# Tuning an antibody interface against a Nif11 domain-containing protein

The target is a bacterial Nif11 domain-containing protein, possibly a single domain of it, and the binder is an antibody Fv. All structures and binding changes here are computed predictions, not measurements.

Target sequence: MAREGSGGLLPEGESLRRALRWLDERAREAPNVDRAGAIAEAGRRFDLTPLEEEFLIRSWRSPGAAGG

Starting design: VH: EVQLVESGGGLVQPGGSLRLSCAASGFTFSSYFMNWVRQAPGKGLEWVGQIRSKLFGSTTHYAESVKGRFTISRDDSKNSLYLQMNSLKTEDTAVYYCAREDVDRPLGIDYWGQGTTVTVSS VL: DIVMTQTPLSLSVTPGQPASISCKSSQSLVNIYGINFLNWVLQKPGQSPQRLIYEASNRASGVPDRFSGSGSGTDFTLKISRVEAEDVGVYYCMQYFFGYTFGQGTKLEIK

Structure prediction before any mutation:
Amino acid sequence: MAREGSGGLLPEGESLRRALRWLDERAREAPNVDRAGAIAEAGRRFDLTPLEEEFLIRSWRSPGAAGG
Amino acid sequence: EVQLVESGGGLVQPGGSLRLSCAASGFTFSSYFMNWVRQAPGKGLEWVGQIRSKLFGSTTHYAESVKGRFTISRDDSKNSLYLQMNSLKTEDTAVYYCAREDVDRPLGIDYWGQGTTVTVSS
Amino acid sequence: DIVMTQTPLSLSVTPGQPASISCKSSQSLVNIYGINFLNWVLQKPGQSPQRLIYEASNRASGVPDRFSGSGSGTDFTLKISRVEAEDVGVYYCMQYFFGYTFGQGTKLEIK
């Protein structure tokens, strides 16, 4: 989800939003999911552009990471 | 122990070609994104390009200054990264480093090789 | 391309005194989680580059605590609280948010 006014290179698109939702759901269902593998699969599943994939590589947080 | 060892540097005339290699060991090479970074004599660091892992389609990305002239490739069975340099110019004279990047912990470039020197001169 | 601008390009520092290096990016490097995708890199004389700081403010393993990074978005600072002889070299900021670009470098010398 992109926030207006946050600044930076935040790709905005339906494919990316769907990919983020799918990634969040998958990580909740299988907390030991391989991060790189999940992101690569999301890229294929939602036909993400290179920019959208770069955003996920840099920014998507696995729910299994230390939450503290 | 992580090692990145570049080779293939040398003297070449403008318009010529040269192929650099980087031999990797001590880590699962196929899982890493790999980068080439160069440094002209007395100058700063300049990113040249990247090749992604097979999981991400082994796609390549290049600095504008080298697009169309340089090609990055990898051979995961040999733990090797390559830089094919064509149509060389004197401004391509530099030390060329290979550098790795961890996708699972995206903290930038985490290890650099020792470099190999390319001199483009008439 | 994201342009990285460092100031100053050269520093001459008396041992034991602080040093400060500024890095500005042409675009924001912070994501929606507040993470800044900026490295500080040191190249000591005759050596390969080595990472000092990741995510703008986190020291890489083995980096002394006299090094600190700060800033967010487009403005970043590397500080050395007390410069030592082994700190000589060229310091680069590098963005890794989208693609990779380095600042021009700041040469640190002991006077």

Residues are numbered sequentially along each chain, not by an antibody scheme.

In the starting design, heavy-chain F33, L55 and F56 cover a hydrophobic patch of target helix residues A36, I39, A40 and I57. Heavy-chain R52 forms salt bridges with target E53 and E54, while heavy-chain V103 and D104 lie along target D34 to A36. Target R58 meets heavy-chain E101 and light-chain F37, Y96 and Y100, and the light chain also reaches target L9, L51 and S59.

Each candidate is built on the running best, initially this design, and compared with it.

## 1. Light-chain Y96D

With light-chain Y96D, predicted affinity for the target worsens. This CDR-L3 tyrosine makes a backbone hydrogen bond to target R58. Aspartate might seem a natural partner for arginine, but the variant cannot be placed reliably, so contacts do not explain the loss.

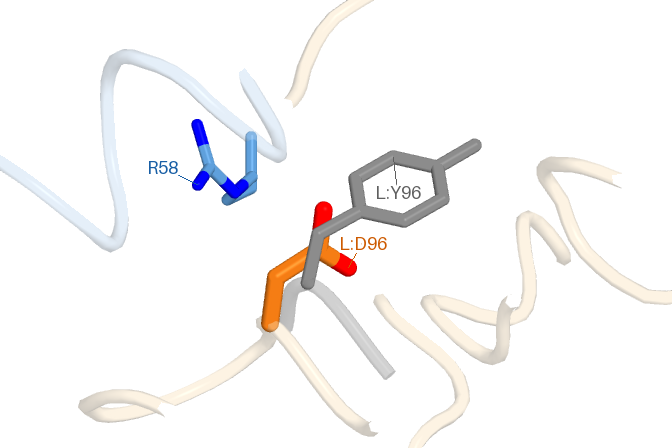
Light-chain Y96D, with the old side chain in gray, the new one in orange and target R58 in blue. The close-ups each come from a single predicted structure, whose polar contacts are dashed; a bond that most other predictions lack is treated as absent in the text.

## 2. Heavy-chain F56R

The computed verdict on heavy-chain F56R is strongly unfavorable. The CDR-H2 phenylalanine rests against target A36, I39, A40 and I57. No dependable pose emerges for arginine, whose charge would plausibly be costly to bury among these nonpolar side chains.

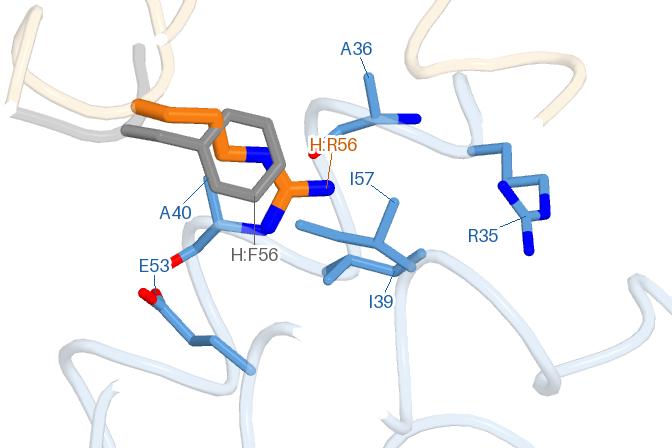
Heavy-chain F56R laid onto the earlier design's pose, with target R35, A36, I39, A40, E53 and I57.

## 3. Heavy-chain D104Q

Heavy-chain D104Q is predicted to make a better binder. In CDR-H3, the aspartate holds a negative charge close to another on target D34. Neutral glutamine hydrogen-bonds to that residue, keeps the bond to the target A36 backbone and also packs against the alanine. Trading repulsion for a hydrogen bond probably explains the gain, and this becomes the running best.

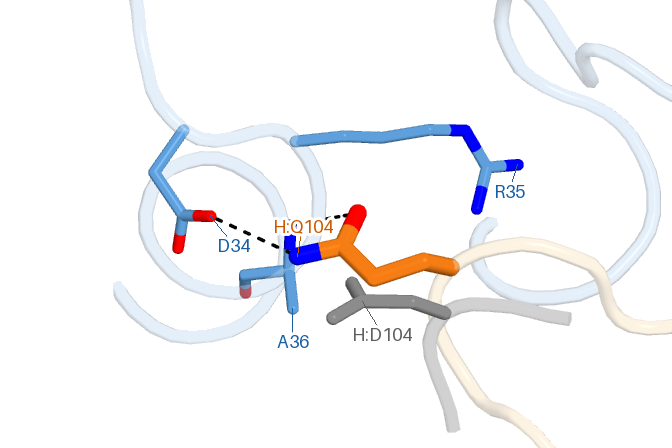
Heavy-chain D104Q beside target D34, R35 and A36.

## 4. Heavy-chain L55Y

Carrying heavy-chain L55Y, the modelled complex appears less stable than the running best. Leucine fits against target A36, G37 and A40, a helix face of very small residues. Tyrosine may be too bulky for so close an approach, though its placement is uncertain.

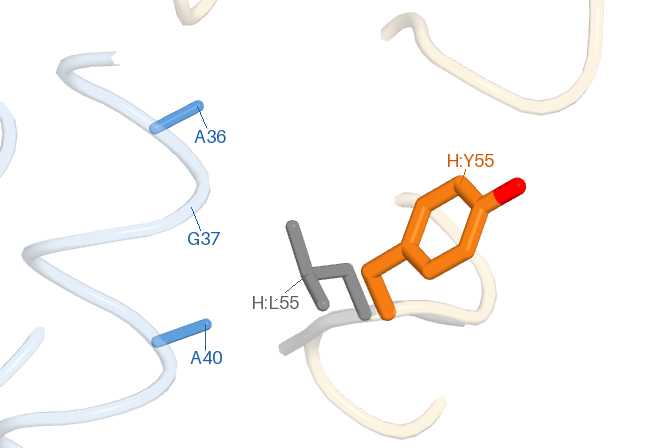
Heavy-chain L55Y with target A36, G37 and A40.

## 5. Heavy-chain P106Y + light-chain Y100Q

With heavy-chain P106Y + light-chain Y100Q, the antibody is expected to bind far less avidly. The proline lies against target I57 and R58, and the original light-chain tyrosine hydrogen-bonds to that arginine. The variant yields no trustworthy pose, and either substitution could be responsible.

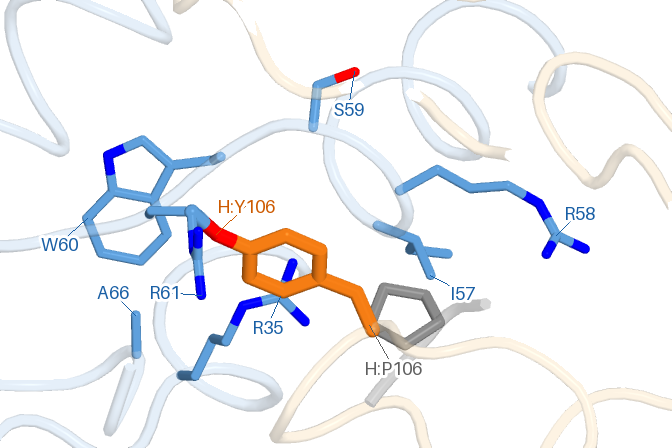
Heavy-chain P106Y with target R35, I57 to R61 and A66.

## 6. Light-chain Y96D

Light-chain Y96D returns, now alongside heavy-chain Q104, and predicted affinity worsens sharply. Here the tyrosine packs against target R58 as well as making its backbone hydrogen bond. Losing the ring may remove support around the arginine, but the variant's geometry is again unresolved.

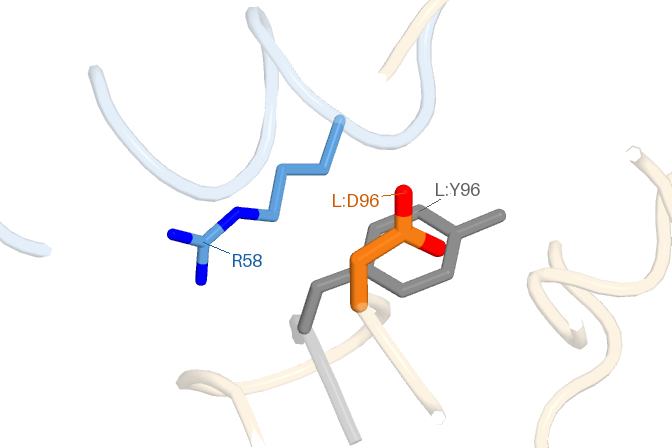
Light-chain Y96D next to target R58.

## 7. Light-chain V30I

For light-chain V30I, the computed effect on binding is neutral. The CDR-L1 valine only grazes target L10, and isoleucine makes no consistent contact. A conservative change at the rim seems to matter little, and the running best stands.

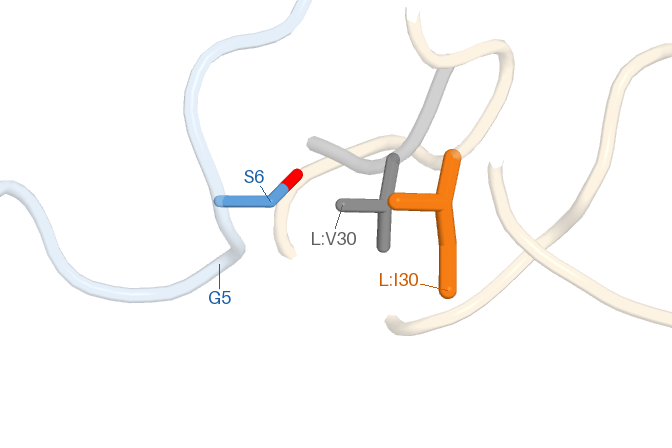
Light-chain V30I with target G5 and S6.

## 8. Light-chain V30L + Y100F

Light-chain V30L + Y100F is predicted to make a far better binder. Leucine merely brushes target G8, while phenylalanine replaces the tyrosine's hydrogen bond to target R58 with packing, which suits arginine's flat charged group. The pose shifts: light-chain Y33 gains target W60 and R61, light-chain I35 also reaches R61, and heavy-chain V103 loses its packing on target I57.

The broader light-chain contact may account for the gain, though neither substitution is tested alone. Both are carried forward.

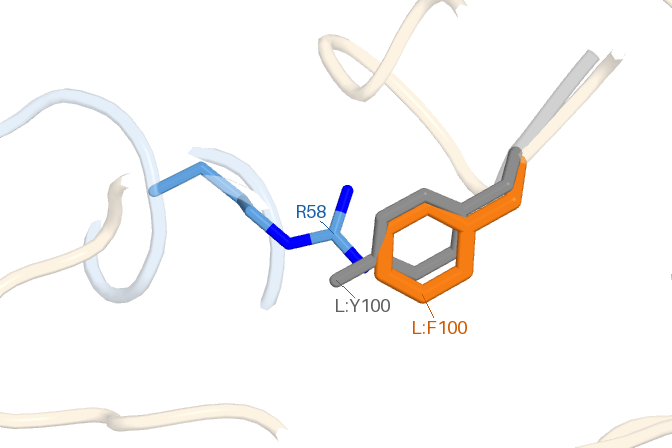
Light-chain Y100F beside target R58.

## 9. Light-chain F37L

Carrying light-chain F37L, the modelled complex appears more stable than the running best. Phenylalanine touches target R58 and S59, whereas leucine keeps only the arginine. The contacts alone do not explain the gain, but a smaller side chain may fit more comfortably here. This candidate becomes the running best.

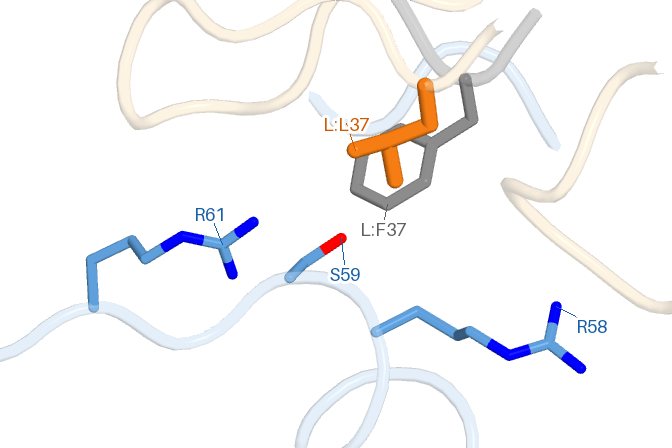
Light-chain F37L with target R58, S59 and R61.

## 10. Heavy-chain F33Y

With heavy-chain F33Y, the antibody is expected to bind much less avidly. The CDR-H1 ring's packing against target I57 dwindles to a glancing touch, and heavy-chain V103 no longer rests on target A36. The added hydroxyl probably fits poorly at this nonpolar patch.

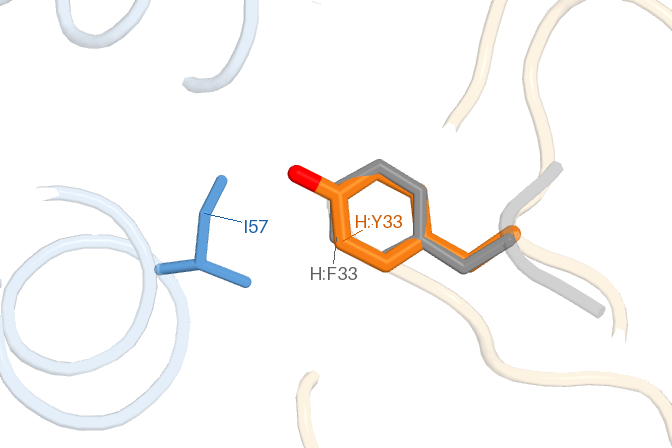
Heavy-chain F33Y beside target I57.

## 11. Light-chain Y33R

Light-chain Y33R lowers predicted affinity. Tyrosine lies across target S59, W60 and R61, whereas arginine only skims target S59, R61 and S62. Target R61 also loses its packing with light-chain I35 and its salt bridge with light-chain E55, perhaps because the new positive charge repels it. Added contacts from light-chain N31, I32 and Y96 apparently do not compensate.

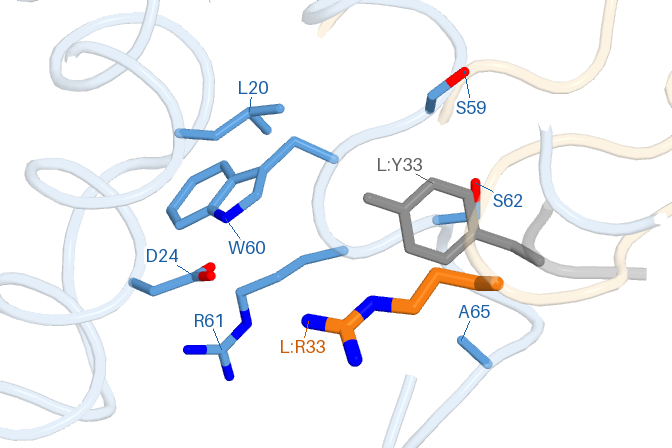
Light-chain Y33R with target L20, D24, S59 to S62 and A65.

## 12. Light-chain E55L + Y96R

The computed call on light-chain E55L + Y96R is strongly unfavorable. Leucine gives up the salt bridge to target R61 and scarcely reaches target P63 and G64. The new arginine keeps the backbone hydrogen bond to target R58 but brings a like charge into its neighborhood. The pose moves, parting light-chain Y33 and I35 from target R61, and light-chain L37 from target R58. Both substitutions make the binder more positive near these arginines, so either could contribute.

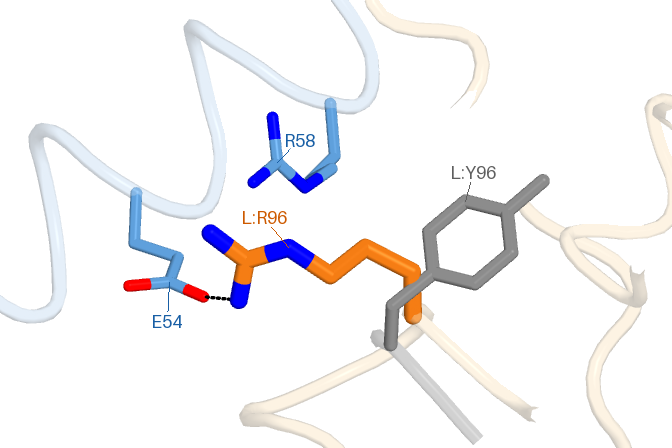
Light-chain Y96R with target E54 and R58.

## 13. Light-chain L30I + Y33F

Light-chain L30I + Y33F is predicted to make a much worse binder. Isoleucine loses leucine's faint contact with target G5 to G7. Phenylalanine holds target S59 and W60 but not R61, while light-chain I32 picks up target L20. The tyrosine hydroxyl may help engage target R61, but the paired change leaves the cause open.

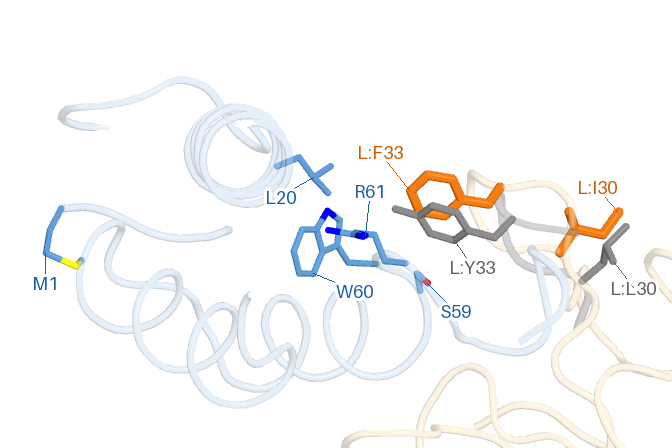
Light-chain L30I + Y33F with target M1, L20, S59, W60 and R61.

## 14. Heavy-chain E101L + light-chain F100E

Carrying heavy-chain E101L + light-chain F100E, the modelled complex appears less stable than the running best. The salt bridge to target R58 moves from the heavy chain to the light chain, and leucine hardly reaches the arginine. The phenylalanine's packing disappears, as does the backbone hydrogen bond from light-chain G99 to target R58. Simply supplying a counter-charge seems insufficient.

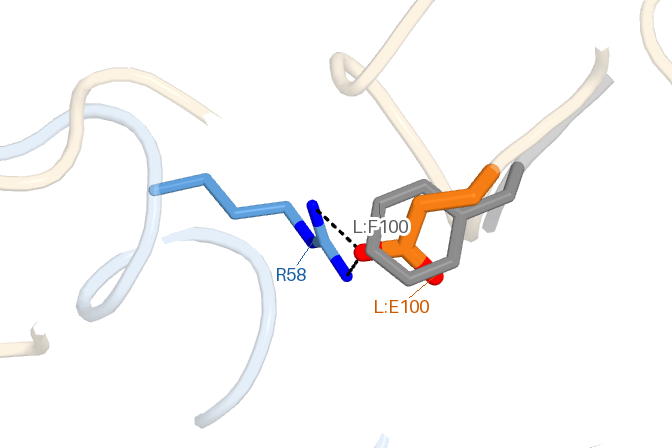
Light-chain F100E beside target R58.

## 15. Light-chain L37F + Y96G

With light-chain L37F + Y96G, the antibody is expected to bind far less avidly. Both positions keep their contacts with target R58. The heavy chain gains contacts with target E54 and R58, but its V103, Q104 and P106 lose interactions at target R35 and A36. Restoring phenylalanine undoes candidate 9, and the larger drop suggests that glycine adds a cost, perhaps by removing a ring that supports nearby loops.

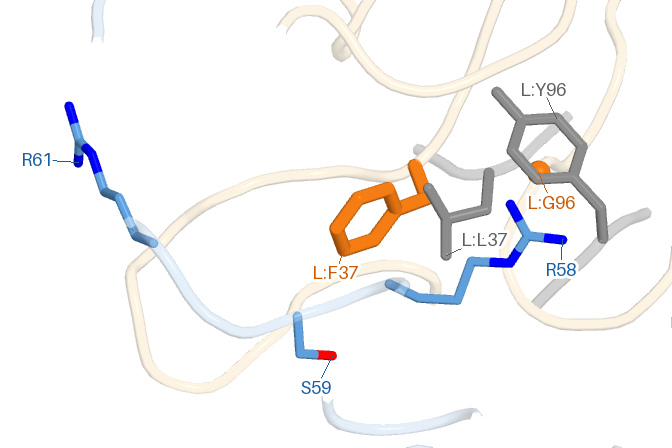
Light-chain L37F + Y96G with target R58, S59 and R61.

## 16. Heavy-chain P106Q

Heavy-chain P106Q sharply lowers predicted affinity. Proline packs against target R35 and R58. Glutamine keeps the first contact and hydrogen-bonds to the backbone of target R58, S59 and W60, while heavy-chain V103 slips off target A36. Proline's shape and rigidity may be worth more than the new bonds.

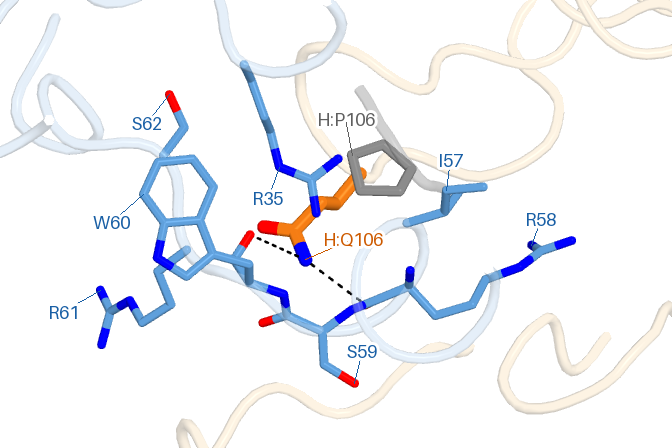
Heavy-chain P106Q with target R35 and I57 to S62.

## 17. Heavy-chain E101D

For heavy-chain E101D, the computed effect on binding is strongly unfavorable. The salt bridge to target R58 survives, and heavy-chain R52 gains one with target E54. However, target R58 loses heavy-chain P106 packing and the light-chain Y96 backbone bond, and light-chain G99 loses its bond to target E54. The shorter acid may draw the arginine out of position.

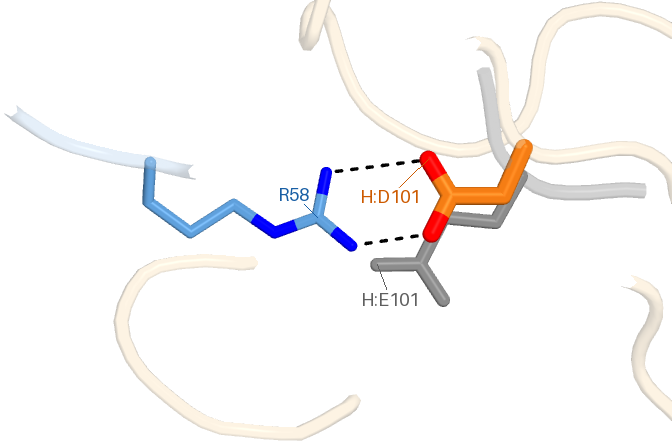
Heavy-chain E101D beside target R58.

## 18. Light-chain I35L

Light-chain I35L is predicted to be a neutral change. Isoleucine leans on target R61, whereas leucine has no lasting contact, and light-chain I32 gains target L10. Either the lost packing is minor or the new contact offsets it. The running best is unchanged.

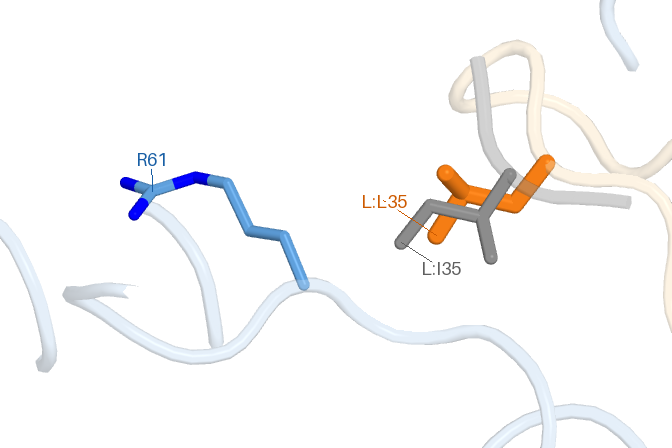
Light-chain I35L with target R61.

## The overall best

Candidate 9 ranks highest, combining heavy-chain D104Q with light-chain V30L + F37L + Y100F. Its interface is confidently modelled, and its predicted binding is far better than the starting design's.

Final design: VH: EVQLVESGGGLVQPGGSLRLSCAASGFTFSSYFMNWVRQAPGKGLEWVGQIRSKLFGSTTHYAESVKGRFTISRDDSKNSLYLQMNSLKTEDTAVYYCAREDVQRPLGIDYWGQGTTVTVSS VL: DIVMTQTPLSLSVTPGQPASISCKSSQSLLNIYGINLLNWVLQKPGQSPQRLIYEASNRASGVPDRFSGSGSGTDFTLKISRVEAEDVGVYYCMQYFFGFTFGQGTKLEIK

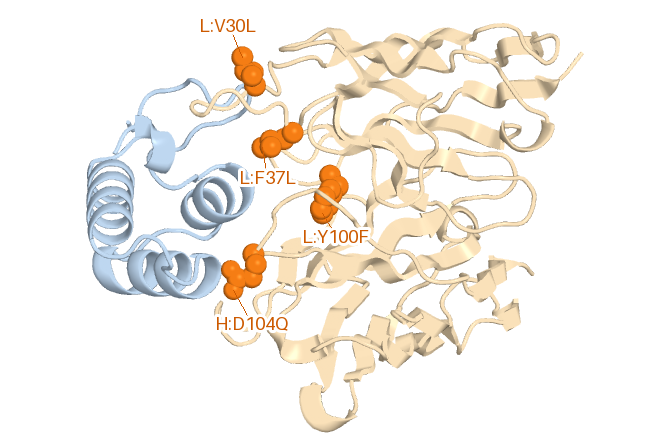
The whole final complex, with the target in pale blue, the binder in pale orange and side chains that differ from the start as orange spheres.

## What this target wants from a binder

The predictions favor a close-fitting enclosure for target R58. It consists of a full-length glutamate at heavy-chain 101, packing from heavy-chain P106 and light-chain L37 and F100, and backbone hydrogen bonds from light-chain Y96 and G99. Every candidate that replaces light-chain Y96 ranks lower, even when its backbone bond survives.

Over target A36, I39, A40 and I57, they favor nonpolar heavy-chain F33, L55 and F56, with neutral, polar heavy-chain Q104 beside target D34. Along target S59 to R61, the preferred arrangement has tyrosine at light-chain 33 and glutamate at light-chain 55, though the glutamate is changed only as part of a pair. Light-chain 30 and 35 each tolerate at least one conservative aliphatic swap.

The predictions argue against putting charge or hydroxyl groups on the hydrophobic patch, placing like charges near target D34 or R61, and disturbing the fit around target R58, even when a substitution keeps the salt bridge or adds hydrogen bonds.